Scientist: The binder covers a patch of methylated-DNA--protein-cysteine methyltransferase where an exposed hydrophobic loop lies beside a helix bearing arginines and phenylalanines.
The target is MLNLENFREFGRKVLFTLFNEVPRGKVVSYKQLAELSGFPKAVRAVASVMAKNPFPLVIPCHRVIKSDGSLGNYGPGKKLKEHFLGQEKVKI
The starting minibinder is SFYEEVKRINAELLEEVEKSGKKPKTPDEKTSAELEAIFDAGDVAIDEGDEEKGFEKFLNVMKDLGYDGVSEEILKKLFDAMVKFFNN

A model of the two together, with the target as the first chain:
């Protein structure tokens, strides 16, 4: 259940989960991140958090991809996402 | 849109990081406590209404993470974007 008060809490939970659970060399899908965060039905909301993440250099949202291996939306742009994943030697 | 604003701010941030020659901590060199401190700085602006105090706390954390070569102007834009993101 999400409302304005819960969205701030939701966004933090998703970002902290990504930071803590998805280290260098690993990727997860938006669905997997939603499940890890405790919100398995909120995949679109997770994608919105990833697209709007103001801190891609601090919180590695480039490690979140679509289930089919495609990059999806990424706030700083797909080229930067490909660059970070290449540096981390992640095969998609 | 907010999404385009985030893109522009982070492009400017990355450019200044590269020009500085300094290398901020990678995501994997950061701790959860540092991330919490960033969000706590935003809480000061949102919950206490004290944007100046919040930004000062944000600056201190960002300098510890190795962003001391980036202008305060860009760091202020980044801080404001975080506040907007969480203040929805």
């Amino acid at each position: 259940m999400l409302n304005l008060e819960n969205f701030r809490e939701f966004g933090r939970k998703v970002l902290f989960t990504l930071f803590n659970e998805v280290p260098r060399g690993k990727v997860v899908s938006y669905k997997q991140l939603a499940e890890l965060s405790g919100f398995p039905k909120a995949v679109r909301a997770v994608a919105s958090v990833m697209a709007k993440n103001p801190f891609p250099l601090v919180i590695p949202c480039h490690r979140v991809i679509k289930s089919d291996g495609s990059l999806g939306n990424y706030g700083p742009g797909k080229k930067l996402k490909e660059h970070f994943l290449g540096q981390e030697k992640v095969k998609i | 849109s907010f999404y385009e604003e985030v893109k522009r701010i982070n492009a400017e941030l990355l450019e200044e990081v590269e020009k500085s020659g300094k290398k901020p901590k990678t995501p994997d060199e950061k701790t959860s406590a540092e991330l919490e401190a960033i969000f706590d700085a935003g809480d000061v602006a949102i919950d206490e209404g004290d944007e100046e105090k919040g930004f000062e706390k944000f600056l201190n954390v960002m300098k510890d993470l190795g962003y001391d070569g980036v202008s305060e102007e860009i760091l202020k834009k980044l801080f404001d974007a975080m506040v907007k993101f969480f203040n929805n």

Colleague: That loop is the target's P54 to P60, and the helix carries its R8, R12, F16 and F19. All structures and binding changes here are computed predictions, not measurements.

Scientist: Is the K7L candidate likely to gain or lose affinity?

Colleague: Likely to lose it. The binder's K7, in helix 1, lies against the target's G75 and P76. With leucine there is no reliable docking, so contacts cannot explain the loss.

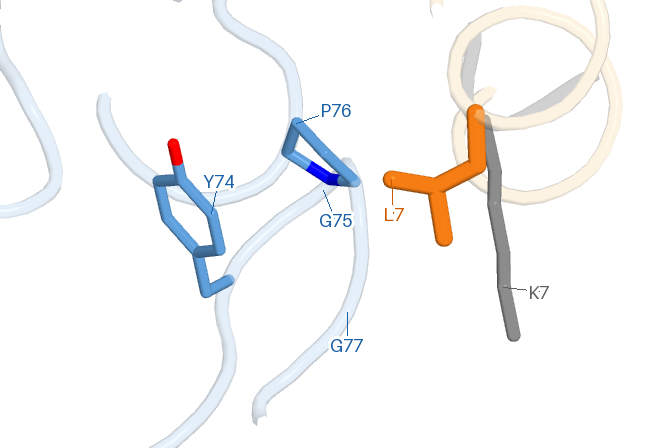
K7L laid onto the earlier pose near target G75 and P76, with the old side chain gray, the new one orange and target residues blue. In every panel, a dashed line is a polar contact in that particular model; a bond that most other predictions lack is treated as absent in the text.

Scientist: How do F39M, Y67I and F85N together look for binding?

Colleague: Poor; predicted binding deteriorates. In helix 2, F39 touches the target's R12, L15, F16, F55 and I59, while methionine keeps only R12 and F16. In helix 4, N85 gives up the ring's contacts with target V49 and P54 and merely grazes K52. The loop's I67 still meets target L57. Lost aromatic coverage is a plausible cause, though no substitution is isolated.

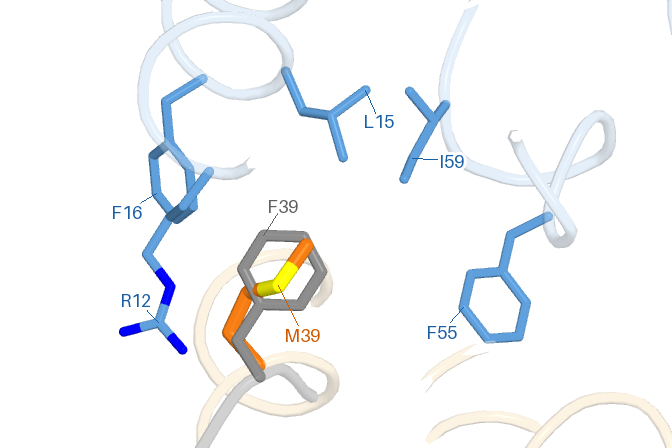
F39M beside target R12, L15, F16, F55 and I59.

Scientist: Is I38L worth synthesizing for tighter binding?

Colleague: Probably not; predicted binding looks unchanged. These equally sized side chains both reach the target's F55 from helix 2, so the starting design remains the incumbent.

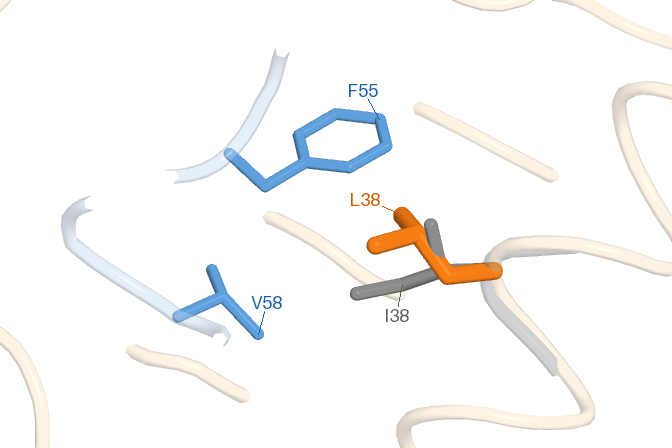
I38L beside target F55 and V58.

Scientist: Do A11L, S32K and N88Q make a better binder?

Colleague: No, it is predicted to be about the same. L11 adds a helix 1 contact with target L80, and the terminal Q88 settles against target F7. In helix 2, K32 loses serine's hydrogen bond to target N20 and only brushes F16 and F19. Gains and losses may cancel, and none is kept.

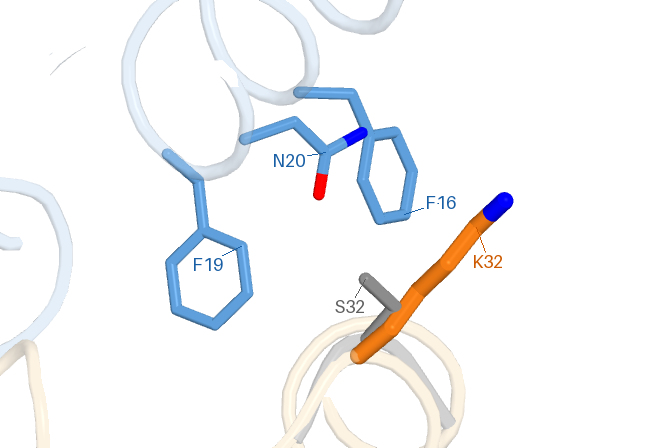
S32K beside target F16, F19 and N20.

Scientist: Is the effect of Y3W, I46D and M82L on affinity positive, negative or null?

Colleague: Negative in the prediction, and the binder docks differently. Position 3 in helix 1 moves from the target's A51 to its L4, F7 and P54. In helix 2, D46 loses isoleucine's contact with target R8, despite a complementary charge. L82 in helix 4 keeps target F55 and adds V58. The changed pose makes blame hard to assign.

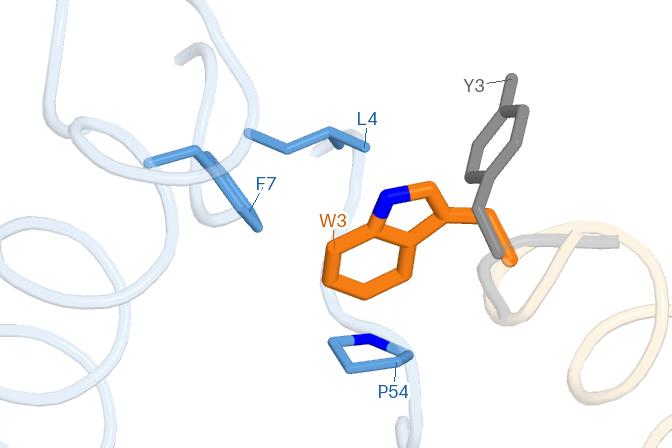
Y3W near target L4, F7 and P54, with the old binder laid onto the new pose.

Scientist: What would you anticipate from L35I, L78F and F85L?

Colleague: A decline in predicted binding, with no dependable pose. The binder's L35 normally nestles among target F16, F19 and I59, L78 meets F55, and F85 spans V49, K52 and P54. All the replacements are hydrophobic, which suggests that shape matters too.

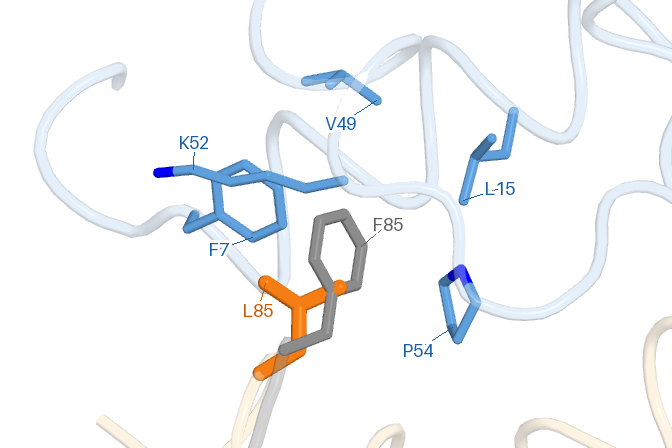
F85L beside target V49, K52 and P54.

Scientist: Would E36S gain or lose affinity?

Colleague: Likely neither. The binder's E36 rests against target F16 from helix 2, and the shorter serine hardly reaches it. That contact seems dispensable, but the incumbent stays.

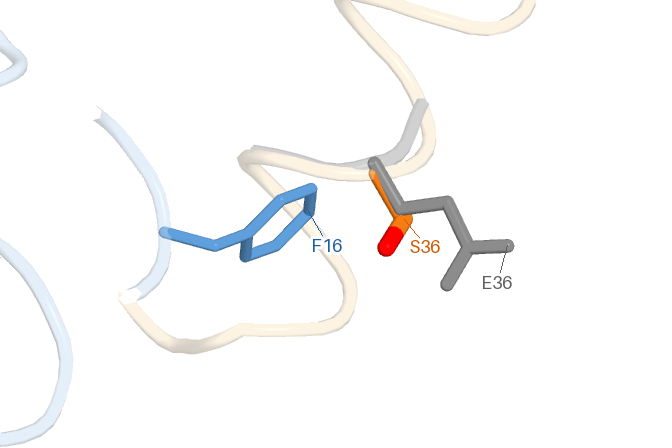
E36S beside target F16.

Scientist: How do V6Q, K30I and S32K look?

Colleague: Promising: predicted binding improves, and this becomes the incumbent. The loop's I30 keeps lysine's contacts with target F19 and V58 but loses a hydrogen bond to the L57 backbone. K32 swaps the bond to target N20 for contact with F16, while Q6 in helix 1, like valine, only skims target K52 to P54. Elsewhere, binder L14 gains target L57. An uncharged side chain may suit the greasy spot at 30, but the credit belongs to the group.

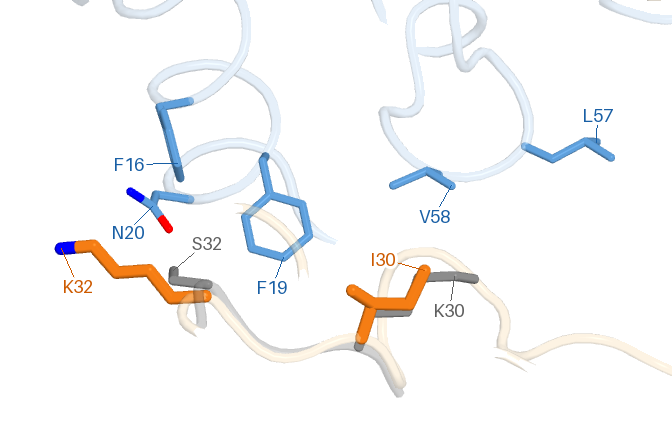
K30I and S32K beside target F16, F19, N20, L57 and V58.

Scientist: Would D28L be worth making?

Colleague: No, it is predicted to bind far worse. The binder's loop residue D28 forms a salt bridge with target R63 and a hydrogen bond to the R24 backbone. Leucine can do neither, which probably explains why no trustworthy pose emerges.

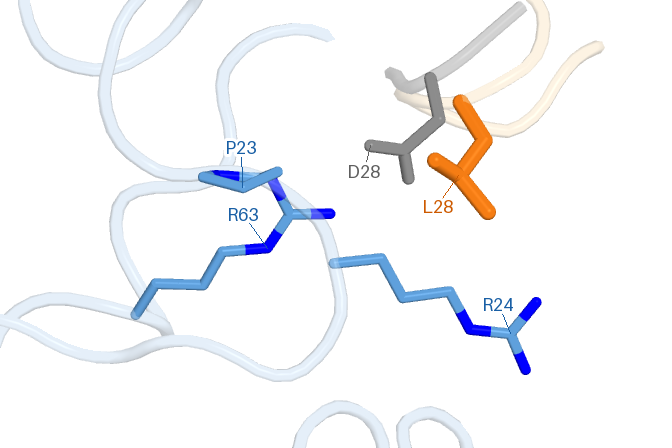
D28L beside target P23, R24 and R63.

Scientist: Does I38F improve the binder?

Colleague: No, predicted binding is worse. The ring keeps target F55 and adds V58, but the binder's F39 loses F55 and its M82 loses P54. Since leucine was tolerated here, the extra bulk may be displacing neighbors.

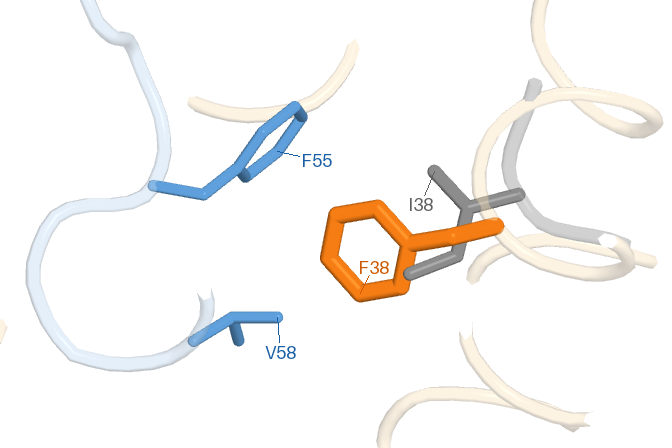
I38F beside target F55 and V58.

Scientist: Is L14R positive, negative or null?

Colleague: Null, as modelled, so leucine stays. Arginine in helix 1 gives up target L57 but keeps L80, perhaps through the hydrocarbon stretch of its side chain.

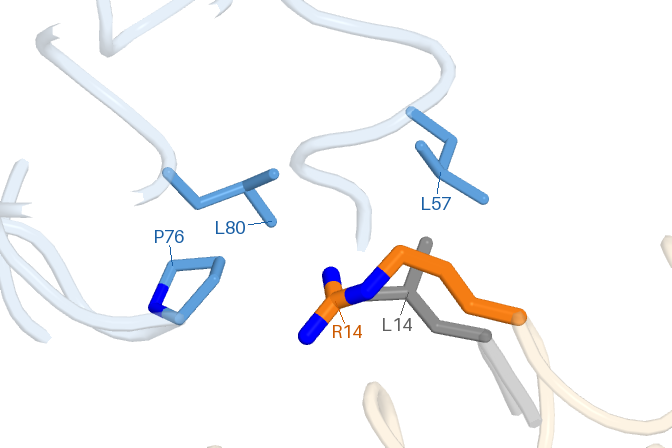
L14R beside target L57, P76 and L80.

Scientist: What do you expect from I30M, D43W and L78I?

Colleague: A steep decline in predicted binding. M30 retains target F19 and V58, and I78 retains F55. In helix 2, however, tryptophan replaces D43's salt bridges to target R8 and R12 with simple contact against R8, and binder I46 loses R8. The missing charge is the likeliest cause, though it is not tested alone.

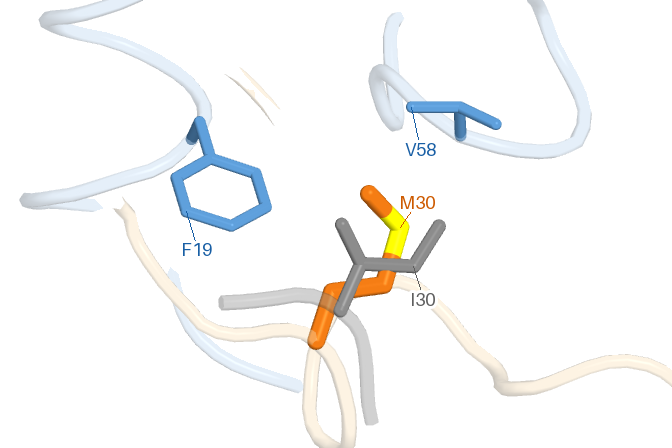
I30M beside target F19 and V58.

Scientist: Do Y3L, L14V and E36I gain or lose affinity?

Colleague: Likely neither, and the incumbent stands. L3 shifts from target A51 to K52, V14 no longer reaches target L57 or L80, and I36 only grazes target F16. These positions appear forgiving.

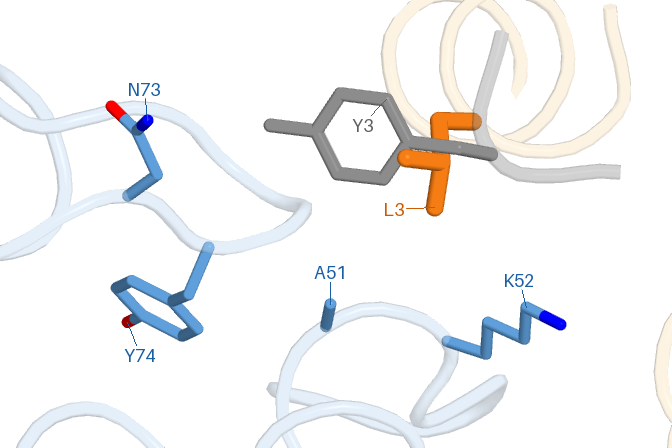
Y3L beside target A51, K52, N73 and Y74.

Scientist: How about N10T, E36Q and N88Q?

Colleague: Promising: modelled binding improves, and all are carried forward. In helix 1, T10 touches target P76 where asparagine touched P56, and binder Y3 and Q6 both gain target G75. Q36 and Q88 preserve contacts with target F16 and F7, respectively. Helix 1 may sit better with the compact threonine, but its share is not isolated.

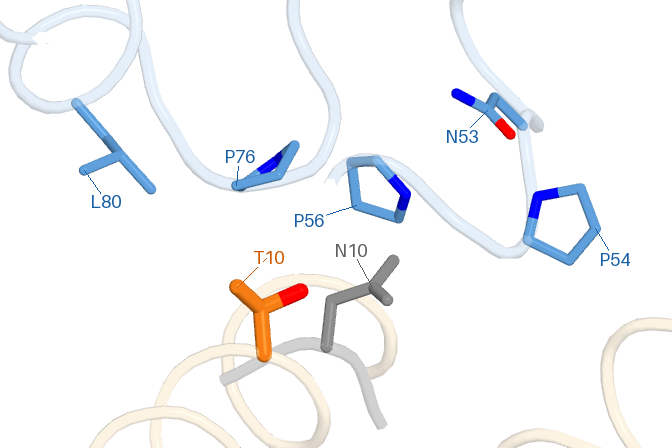
N10T beside target P54, P56 and P76.

Scientist: Is I38L worth synthesizing on this incumbent?

Colleague: Probably not; predicted binding again holds steady. Leucine keeps target F55, and binder F85 picks up target L15 without evident benefit.

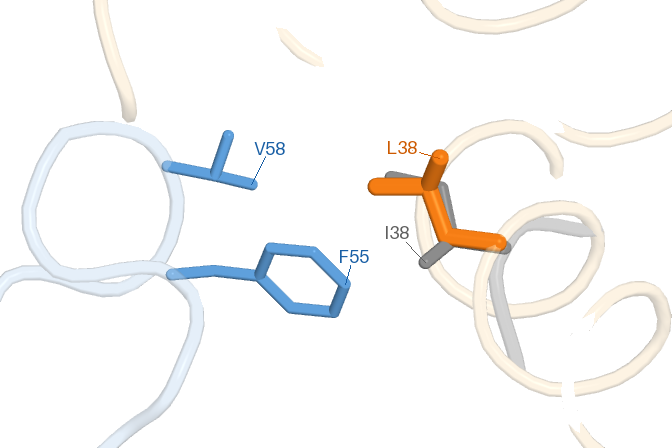
I38L beside target F55 and V58.

Scientist: Does L13M make a better binder?

Colleague: Yes, according to the prediction, and it becomes the incumbent. Both side chains touch target L57 from helix 1, but now binder T10 and Y67 also reach L57, and Q6 reaches target P56. Flexible methionine may let its neighbors close around the loop.

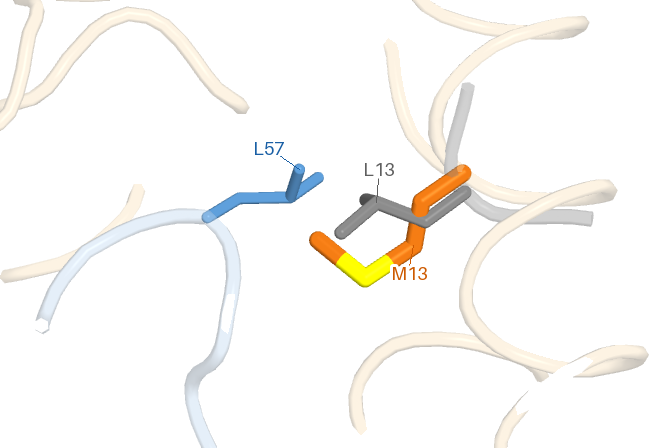
L13M beside target L57.

Scientist: What is the effect of F2Q, T10Y and P27M?

Colleague: Strongly negative, as computed. Q2 loses phenylalanine's contact with target K52. Y10 leaves target P76, touches P54, P56 and L57, and hydrogen-bonds to the P54 backbone. M27 adds target L57 and H62 to proline's V58 and P60. Those additions do not rescue the candidate; tyrosine may unseat helix 1, or losing proline may loosen the binder's loop.

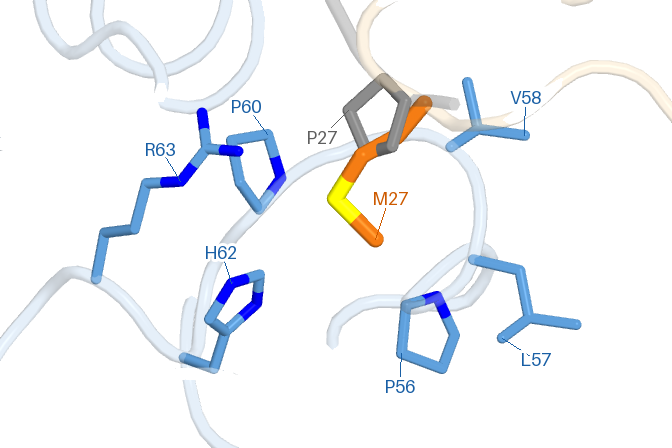
P27M beside target L57, V58, P60 and H62.

Scientist: What would you anticipate from D28G, K32Q and F86R?

Colleague: A large drop in predicted binding. Glycine abandons target R24 and R63, although Q32 gains a hydrogen bond to target N20. In helix 4, F86 lay against target R8, R12 and L15. Arginine bonds to the R8 backbone but loses L15 and brings positive charge close to both arginines. Repulsion and the lost aspartate could each contribute.

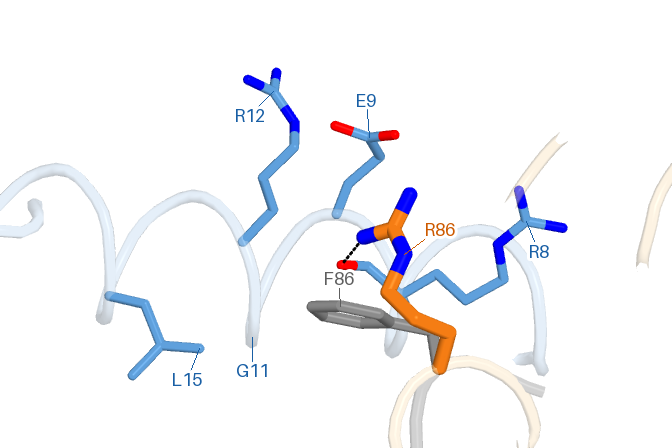
F86R beside target R8, R12 and L15.

Scientist: Which design comes out best?

Colleague: The one carrying V6Q, N10T, L13M, K30I, S32K, E36Q and N88Q, predicted to bind far better than the start, with a confidently modelled interface.
Its sequence is SFYEEQKRITAEMLEEVEKSGKKPKTPDEITKAELQAIFDAGDVAIDEGDEEKGFEKFLNVMKDLGYDGVSEEILKKLFDAMVKFFNQ

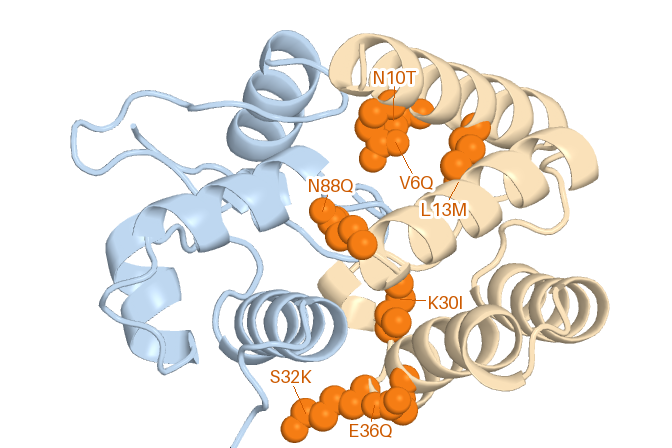
The final complex, with the target pale blue, the binder pale orange and side chains that differ from the start as orange spheres.

Scientist: So what does this target want from a binder?

Colleague: The predictions favor a hydrophobic center with acids at its edges. The binder's L35 and F39 cover the target's F16 and I59, and F85 and F86 extend the aromatic coverage. Target F55 suits a medium aliphatic side chain at binder position 38, supported by F58, L78 and M82. Binder D28 pairs with target R63, and D43 with target R8 and R12. Around the target's loop, the favored combination is T10, M13 and I30, though only methionine is shown to help by itself.

Binder positions 14 and 36 tolerate variety. The predictions argue against removing D28, putting a phenyl ring at 38 or replacing K7 with leucine. With less certainty, since those substitutions came in groups, they also disfavor losing D43, giving up the rings at 39 and 85, and placing positive charge beside the target's R8 and R12.